# A nanobody against chemotaxis protein CheX

The target is chemotaxis protein CheX from Cereibacter changlensis.

Target sequence: MTGANILSLPLRLDHEGTRIVQEALRGLRGKALRVDAGKTTFLGALGLQVLLAAAEQWRSEGQGFAVTPCSPAFADDLLRLGAELSDLNEDQP

Starting nanobody, numbered sequentially along the chain: QVQLQESGGGLVQAGGSLRLSCAASRSISSFFLVNWYRQPPGMQRELVATIASGGGTNYADSVKGRFTISRDRARNTVYLQMNSLKPEDTGVYYCNAEEVSPFRPLPEQYWGQGTQVTVSS

A model of the two together, with the target as the first chain:
């Protein structure tokens, strides 16, 4: 047992990947969450919106939310979509 | 380098109370989580309570309603208030901090040396 839940993102956060993630997130509320994007090769706009909403939801509950590790492709897609990792990881120093 | 130092352990009769302290050498607001674990004699270490950077708390079912995790940011200290102690709460209590970074594959973990709690019947 650890102090945080772990969610491993699918290889692609396209429409199907995003649907899977959104459903999984419902079951993981109430505890700090570490989101593992280390294997993700594509991040779509809807996927980013779901992750941003989750970050805000976890923060509003006083729980930790962090996306780590991140693949290079995930980081590149964040930039392409006009975002930064700090938009997801406000708890980072 | 992060140093965590536990204090407040000791011998107490069943039904009694103790407050454990975990003093950190760095701002406790910088950690993703601060946890209390315990290791009963001859058993594996188990999670007792968690406080997240935003202040949210979680407890093991065995201690819910009896233990309270809290923090004092000004003193860089996390506390575990233990009430209604039972002999089953006996063990070494460890403070643990987790730090996350998007540039590292796994969270960094820091551990204190532990403080003994013994609850006699």
């Amino acid at each position: 047992m650890t102090g945080a839940n772990i969610l491993s993102l699918p290889l692609r956060l396209d429409h199907e990947g995003t649907r899977i993630v959104q459903e999984a997130l419902r079951g993981l509320r109430g505890k700090a969450l570490r989101v593992d994007a280390g294997k993700t090769t594509f991040l779509g706009a809807l996927g980013l919106q779901v992750l941003l909403a989750a970050a805000e939801q976890w923060r509003s509950e006083g729980q930790g939310f962090a996306v780590t590790p991140c693949s290079p492709a995930f980081a590149d897609d964040l930039l392409r979509l006009g975002a930064e990792l700090s938009d997801l990881n406000e708890d980072q120093p | 380098q992060v140093q965590l130092q536990e204090s407040g352990g000791g011998l107490v009769q069943a039904g009694g109370s103790l407050r454990l302290s975990c003093a950190a050498s760095r701002s406790i607001s910088s950690f993703f989580l601060v946890n209390w674990y315990r290791q009963p004699p001859g058993m594996q270490r188990e999670l007792v309570a968690t406080i997240a950077s935003g202040g949210g708390t979680n407890y093991a079912d065995s201690v819910k309603g009896r233990f309270t995790i809290s923090r004092d940011r000004a003193r860089n200290t996390v506390y575990l208030q233990m009430n209604s102690l039972k002999p089953e709460d006996t063990g070494v209590y460890y403070c643990n901090a987790e730090e996350v970074s998007p540039f590292r594959p796994l969270p960094e973990q820091y551990w204190g040396q532990g403080t003994q709690v013994t609850v006699s019947s």

All structures and effects on binding described here come from prediction, not laboratory measurement.

## V34I and S101N

Binding to the target under V34I and S101N is predicted to improve. Binder position 34, in CDR1, has no steady target contact as valine or isoleucine. In CDR3, N101 keeps the hydrogen bond that S101 makes to target T68 through its backbone, which needs no particular side chain. The contacts do not explain the gain. This design becomes the template, the best so far and the basis for further substitutions.

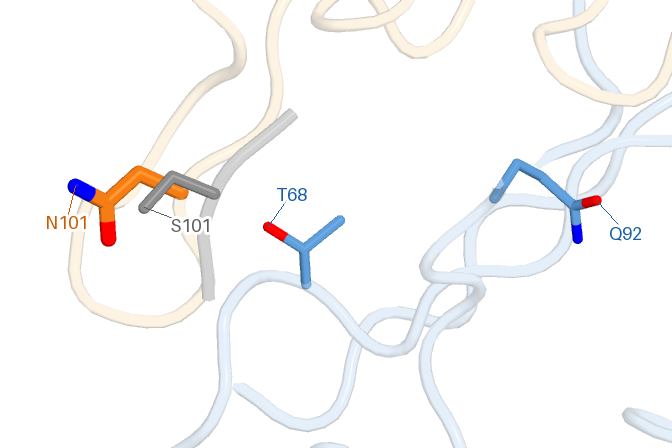
S101N near target T68 and Q92, with the old side chain gray, the new one orange and target residues blue. Here and below, any dashes link polar atoms that lie close in one sampled model; some don't hold up in repeat predictions, and the text doesn't count them.

## N35G, S53A and V100L

In the N35G, S53A and V100L variant, the modelled interaction is strengthened. The binder gives up glancing contacts from N35 (CDR1) to target G3 and from S53 (CDR2) to target E90. In CDR3, the longer L100 rests against target A66, whereas valine lies against T68.

The pose shifts. Framework Y37 now packs against target M1 and hydrogen-bonds to the G3 backbone, framework L47 moves from target M1 and T2 to G3, and N101 loses its bond to T68. A better fit along the target's N-terminus may contribute, though no single substitution can be credited. This design becomes the template.

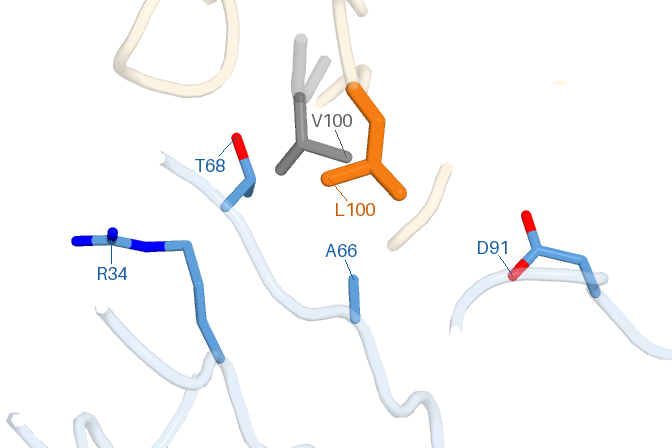
V100L with target R34, A66, T68 and D91.

## R104L and L106E

After R104L and L106E, the binder shows about the same predicted affinity as the template. In CDR3, position 104 loses a marginal contact with target T68, and neighbouring P105 leaves target P69. E106 could in principle pair with the positive charge of target R34, but only brushes it, as leucine does. Both positions appear peripheral, and the template stays.

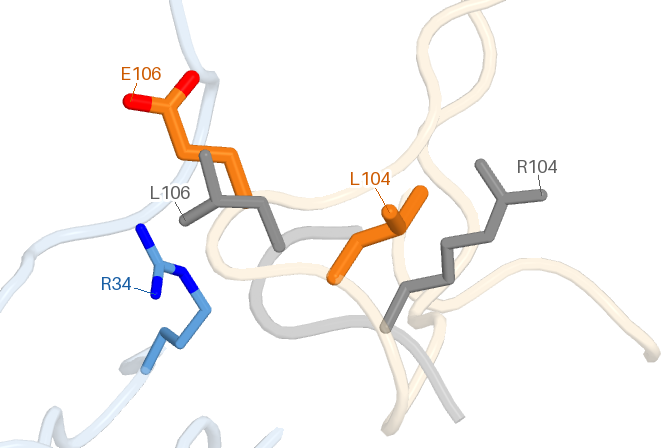
L106E and R104L with target R34.

## G35N, R104L and L106E

Following G35N, R104L and L106E, the binder is expected to bind more weakly. N35 grazes target G3, while L104 and E106 only skim target P69 and R34. Binder Y37 and L47 lose their hold on G3, and F32 loses target A32. G35N alone separates this design from the previous one, so it appears responsible, perhaps by unsettling neighbouring contacts in this setting.

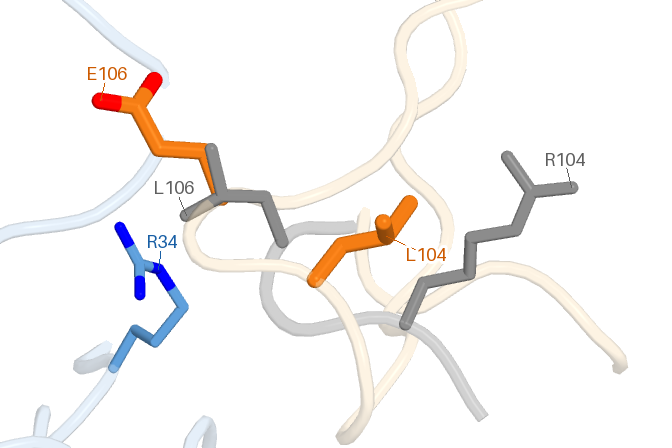
R104L and L106E beside target R34.

## F32L, G56S and Q109Y

Predicted binding under F32L, G56S and Q109Y is severely impaired, and no reliable pose emerges. In the template, the ring of F32 (CDR1) covers target A32, G64, F65 and A66. G56 (CDR2) forms a backbone-to-backbone hydrogen bond with target G62, and Q109 (CDR3) bonds to the target M1 backbone. Any of the three changes could account for the loss.

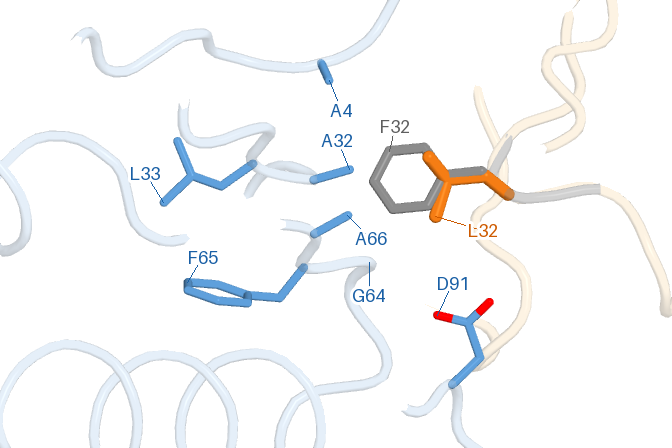
F32L, laid onto the template's pose, with target A4, A32, L33, G64, F65, A66 and D91.

## G35N and R104L

In the G35N and R104L variant, the computed interaction is weakened. N35 again grazes target G3, and L104, like arginine, scarcely reaches target T68. Binder Y37 trades its packing on target M1 and its bond to G3 for a bond to the M1 backbone, while F32 again loses target A32. The recurrence suggests that this template accommodates N35 poorly.

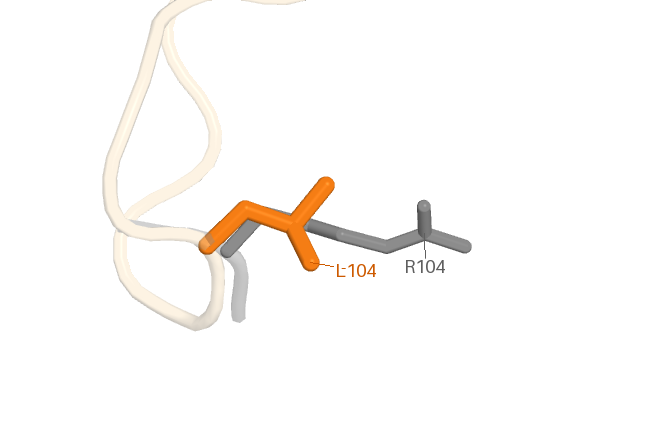
R104L, with no target residue close enough to be drawn.

## F32L and R104Y

After F32L and R104Y, the binder shows a large predicted loss of affinity and cannot be placed with confidence. Position 104 has little contact to lose, although tyrosine could introduce problems of its own. The likelier cause is L32, which is hydrophobic but lacks a broad, flat face to lay over target G64 to A66.

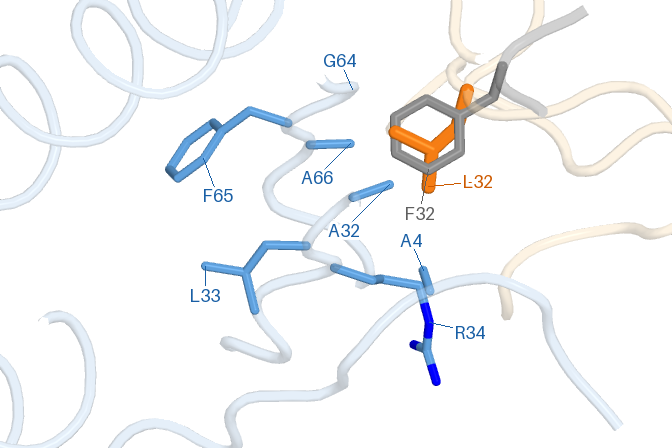
F32L with target A4, A32, L33, R34, G64, F65 and A66.

## T50L, G54I and G56Q

Following T50L, G54I and G56Q, the binder is predicted to bind far more weakly, with no dependable pose. All three lie in CDR2. In the template, T50 and G54 lightly touch target G3 and G62, and G56 bonds to G62. Glycine permits close approach and unusual backbone angles, so larger residues may crowd or reshape this loop.

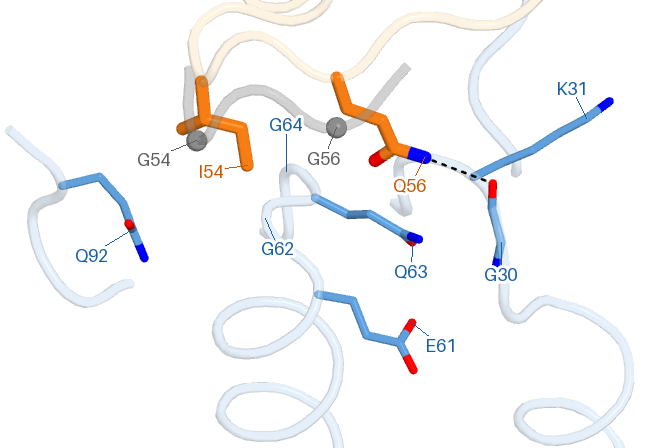
G56Q and G54I with target G30, K31, E61, G62, Q63, G64 and Q92.

## T50P, G54L and P107Q

Binding under T50P, G54L and P107Q is expected to be greatly impaired. P50 still grazes target G3, Q107 (CDR3) packs against target R34 as proline does, and L54 adds packing on target R59 and G62. However, binder F32 loses target A66, N58 loses its bond to the target G30 backbone, and E98 stops packing on target T2. Adding one proline and removing another may distort the backbone, outweighing the new packing.

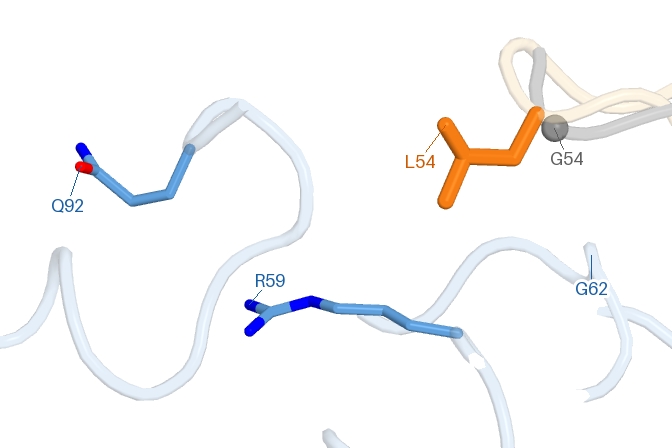
G54L with target R59, G62 and Q92.

## F32L and G55L

In the F32L and G55L variant, the predicted interaction is much weakened and the pose is uncertain. The aromatic ring at binder position 32 is gone again, as is the CDR2 glycine whose backbone bonds to that of target G62. Since other designs carrying F32L fare similarly, the effect of G55L remains unclear.

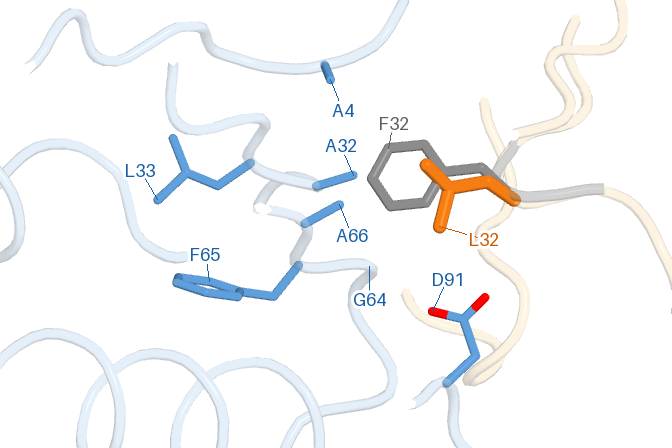
F32L, superimposed on the template's pose, with target A4, A32, L33, G64, F65, A66 and D91.

## F32W, G35N and E99D

After F32W, G35N and E99D, the binder shows a predicted gain in affinity. W32 keeps target G64, F65 and A66 and, in place of A32, reaches A4, L33 and R34. N35 grazes target G3, and position 99 in CDR3 has no steady contact before or after. Binder Y37 moves its hydrogen bond from the target G3 backbone to that of T2, and P105 gains a backbone bond to target T68.

The larger indole ring, spanning two target strands, is the most plausible source of the gain, though it is not tested alone. N35 is evidently tolerated in this company. This design becomes the template.

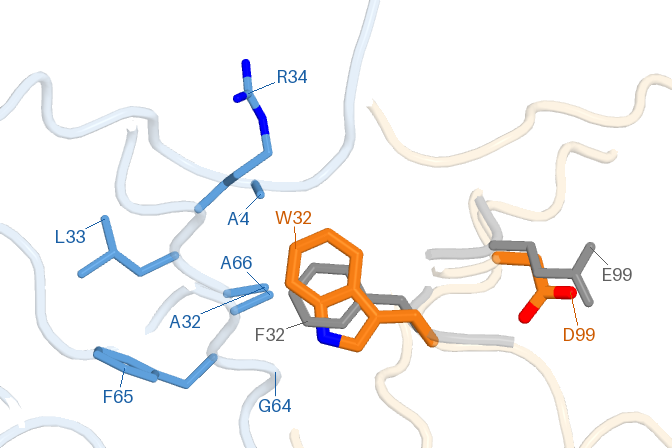
F32W and E99D with target A4, A32, L33, R34, G64, F65 and A66.

## W32L, G54D and E98S

Following W32L, G54D and E98S, the binder is expected to bind much more weakly and has no credible pose. Leucine replaces the broad ring, and aspartate puts a charge near target G62. In CDR3, serine is probably too short to reproduce the hydrogen bonds of E98 to target T2 and the G3 backbone.

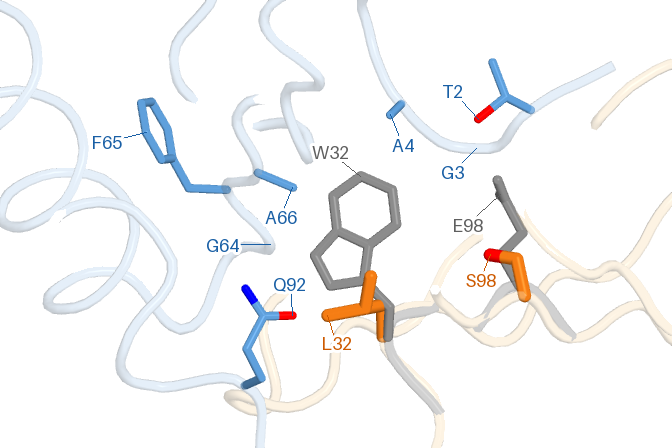
W32L and E98S, laid onto the template's pose, with target T2, G3, A4, G64, F65, A66 and Q92.

## S29L, G56S and N58D

Modelled binding under S29L, G56S and N58D is heavily impaired, leaving the pose unresolved. In the template, S29 (CDR1) merely brushes target P93, so the CDR2 changes are more suspect. N58 bonds to the target G30 backbone and packs against K31. Aspartate has a similar shape but cannot donate a side-chain hydrogen bond, and even a small serine may disturb position 56.

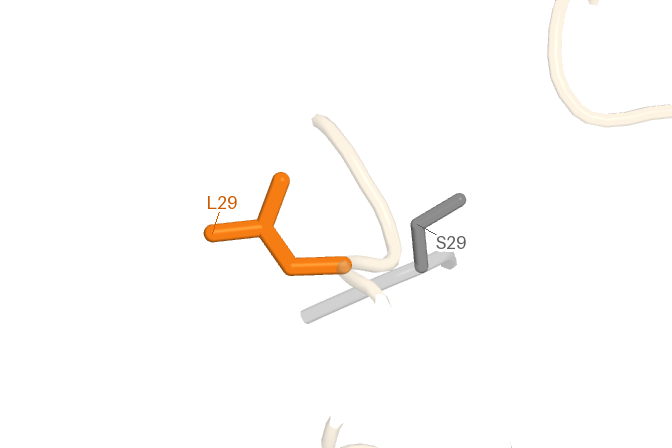
S29L on the template's pose, with no target residue near enough to be drawn.

## G56L and N58W

In the G56L and N58W variant, the predicted interaction is sharply weakened, again without a trustworthy pose. Two bulky side chains replace the binder residues that bond to the backbones of target G62 and G30. These loops probably require a closer approach than such bulk allows.

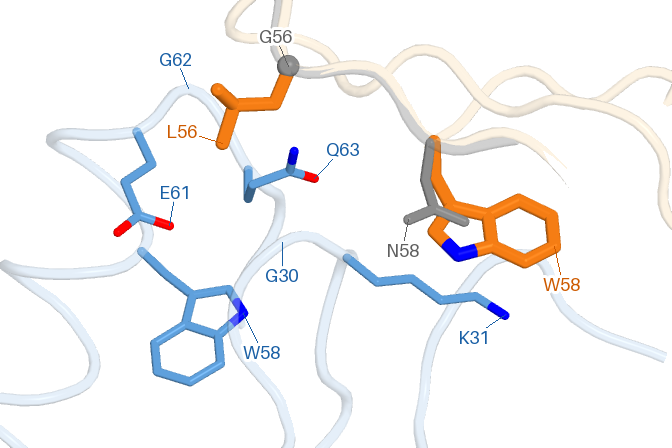
G56L and N58W, overlaid on the template's pose, with target G30, K31, W58, E61, G62 and Q63.

## T57L and N58V

After T57L and N58V, the binder shows a steep loss of computed affinity. In CDR2, the backbone bond from T57 to target Q63 dwindles to a light touch. V58 still packs against target K31 but has no polar side chain for G30. The pose shifts, with binder W32 leaving target F65 and A66 and binder L33 leaving target A4. The CDR2 hydrogen bonds thus seem to help position CDR1.

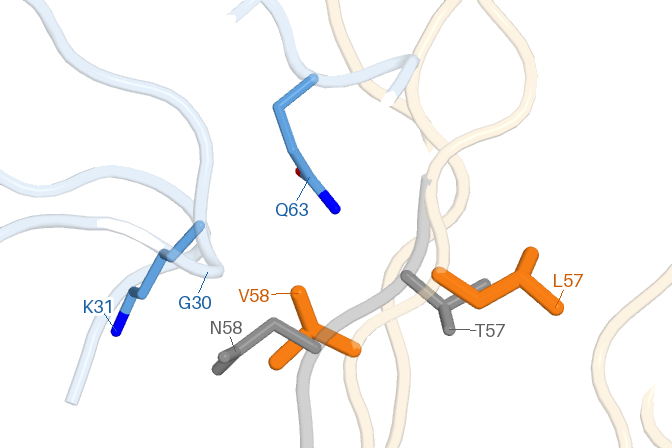
N58V and T57L with target G30, K31 and Q63.

## W32F and L100V

Following W32F and L100V, the binder is predicted to bind far more weakly. F32 retains target G64 to A66 but loses A4, L33 and R34, and V100 moves from target A66 back to T68. Binder P102 gains packing on target L85, but T57 loses its bond to target Q63, and P105 loses target T68 and P69. The result supports the larger residues as a pair without separating their contributions.

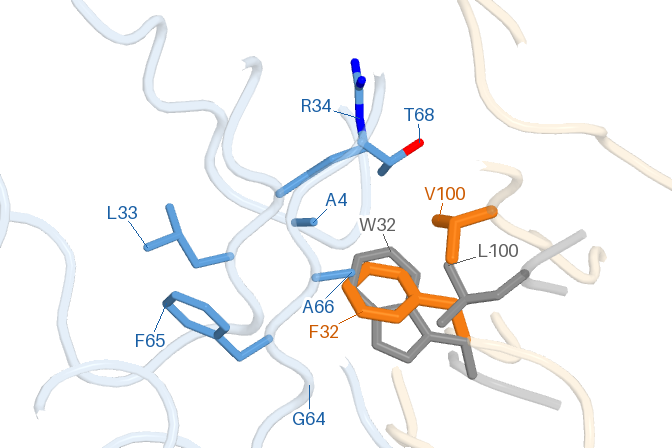
W32F and L100V with target A4, L33, R34, G64, F65, A66 and T68.

## What the target asks of a binder

The best design overall is the template formed by F32W, G35N and E99D. It also carries V34I, S53A, V100L and S101N, with position 35 back to its original asparagine. Its interface is modelled with confidence, and its predicted binding is far better than that of the starting nanobody.

Final sequence: QVQLQESGGGLVQAGGSLRLSCAASRSISSFWLINWYRQPPGMQRELVATIAAGGGTNYADSVKGRFTISRDRARNTVYLQMNSLKPEDTGVYYCNAEDLNPFRPLPEQYWGQGTQVTVSS

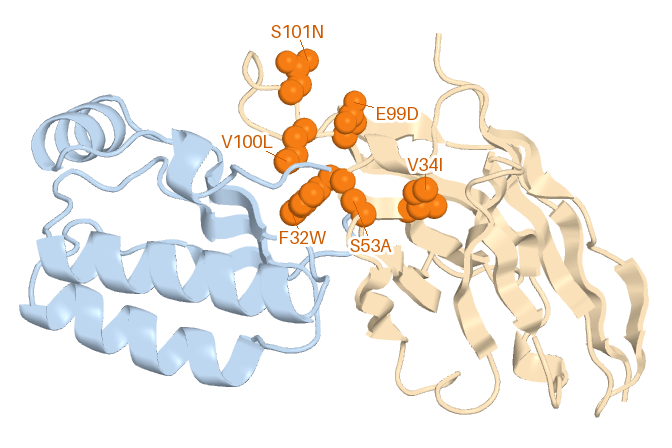
The final complex, with the target pale blue, the binder pale orange and side chains that differ from the start as orange spheres.

The predictions favor a large aromatic residue at binder position 32, preferably tryptophan, across target A4, L33, R34 and G64 to A66, together with leucine at 100 against A66. They favor a compact CDR2 that keeps its glycines, with G56, T57 and N58 hydrogen-bonding to target G62, Q63 and G30.

At the target's N-terminus, the favored design uses the long polar side chains of E98 and Q109 for hydrogen bonds, and L33, Y37, R45 and L47 for packing. Binder P105 and P107 rest against target P69 and R34, while positions 104 and 106 appear more permissive.

The predictions argue against leucine at 32, larger residues at 54 to 56, and replacing N58. These changes appear only in combinations, so their individual costs remain inferred.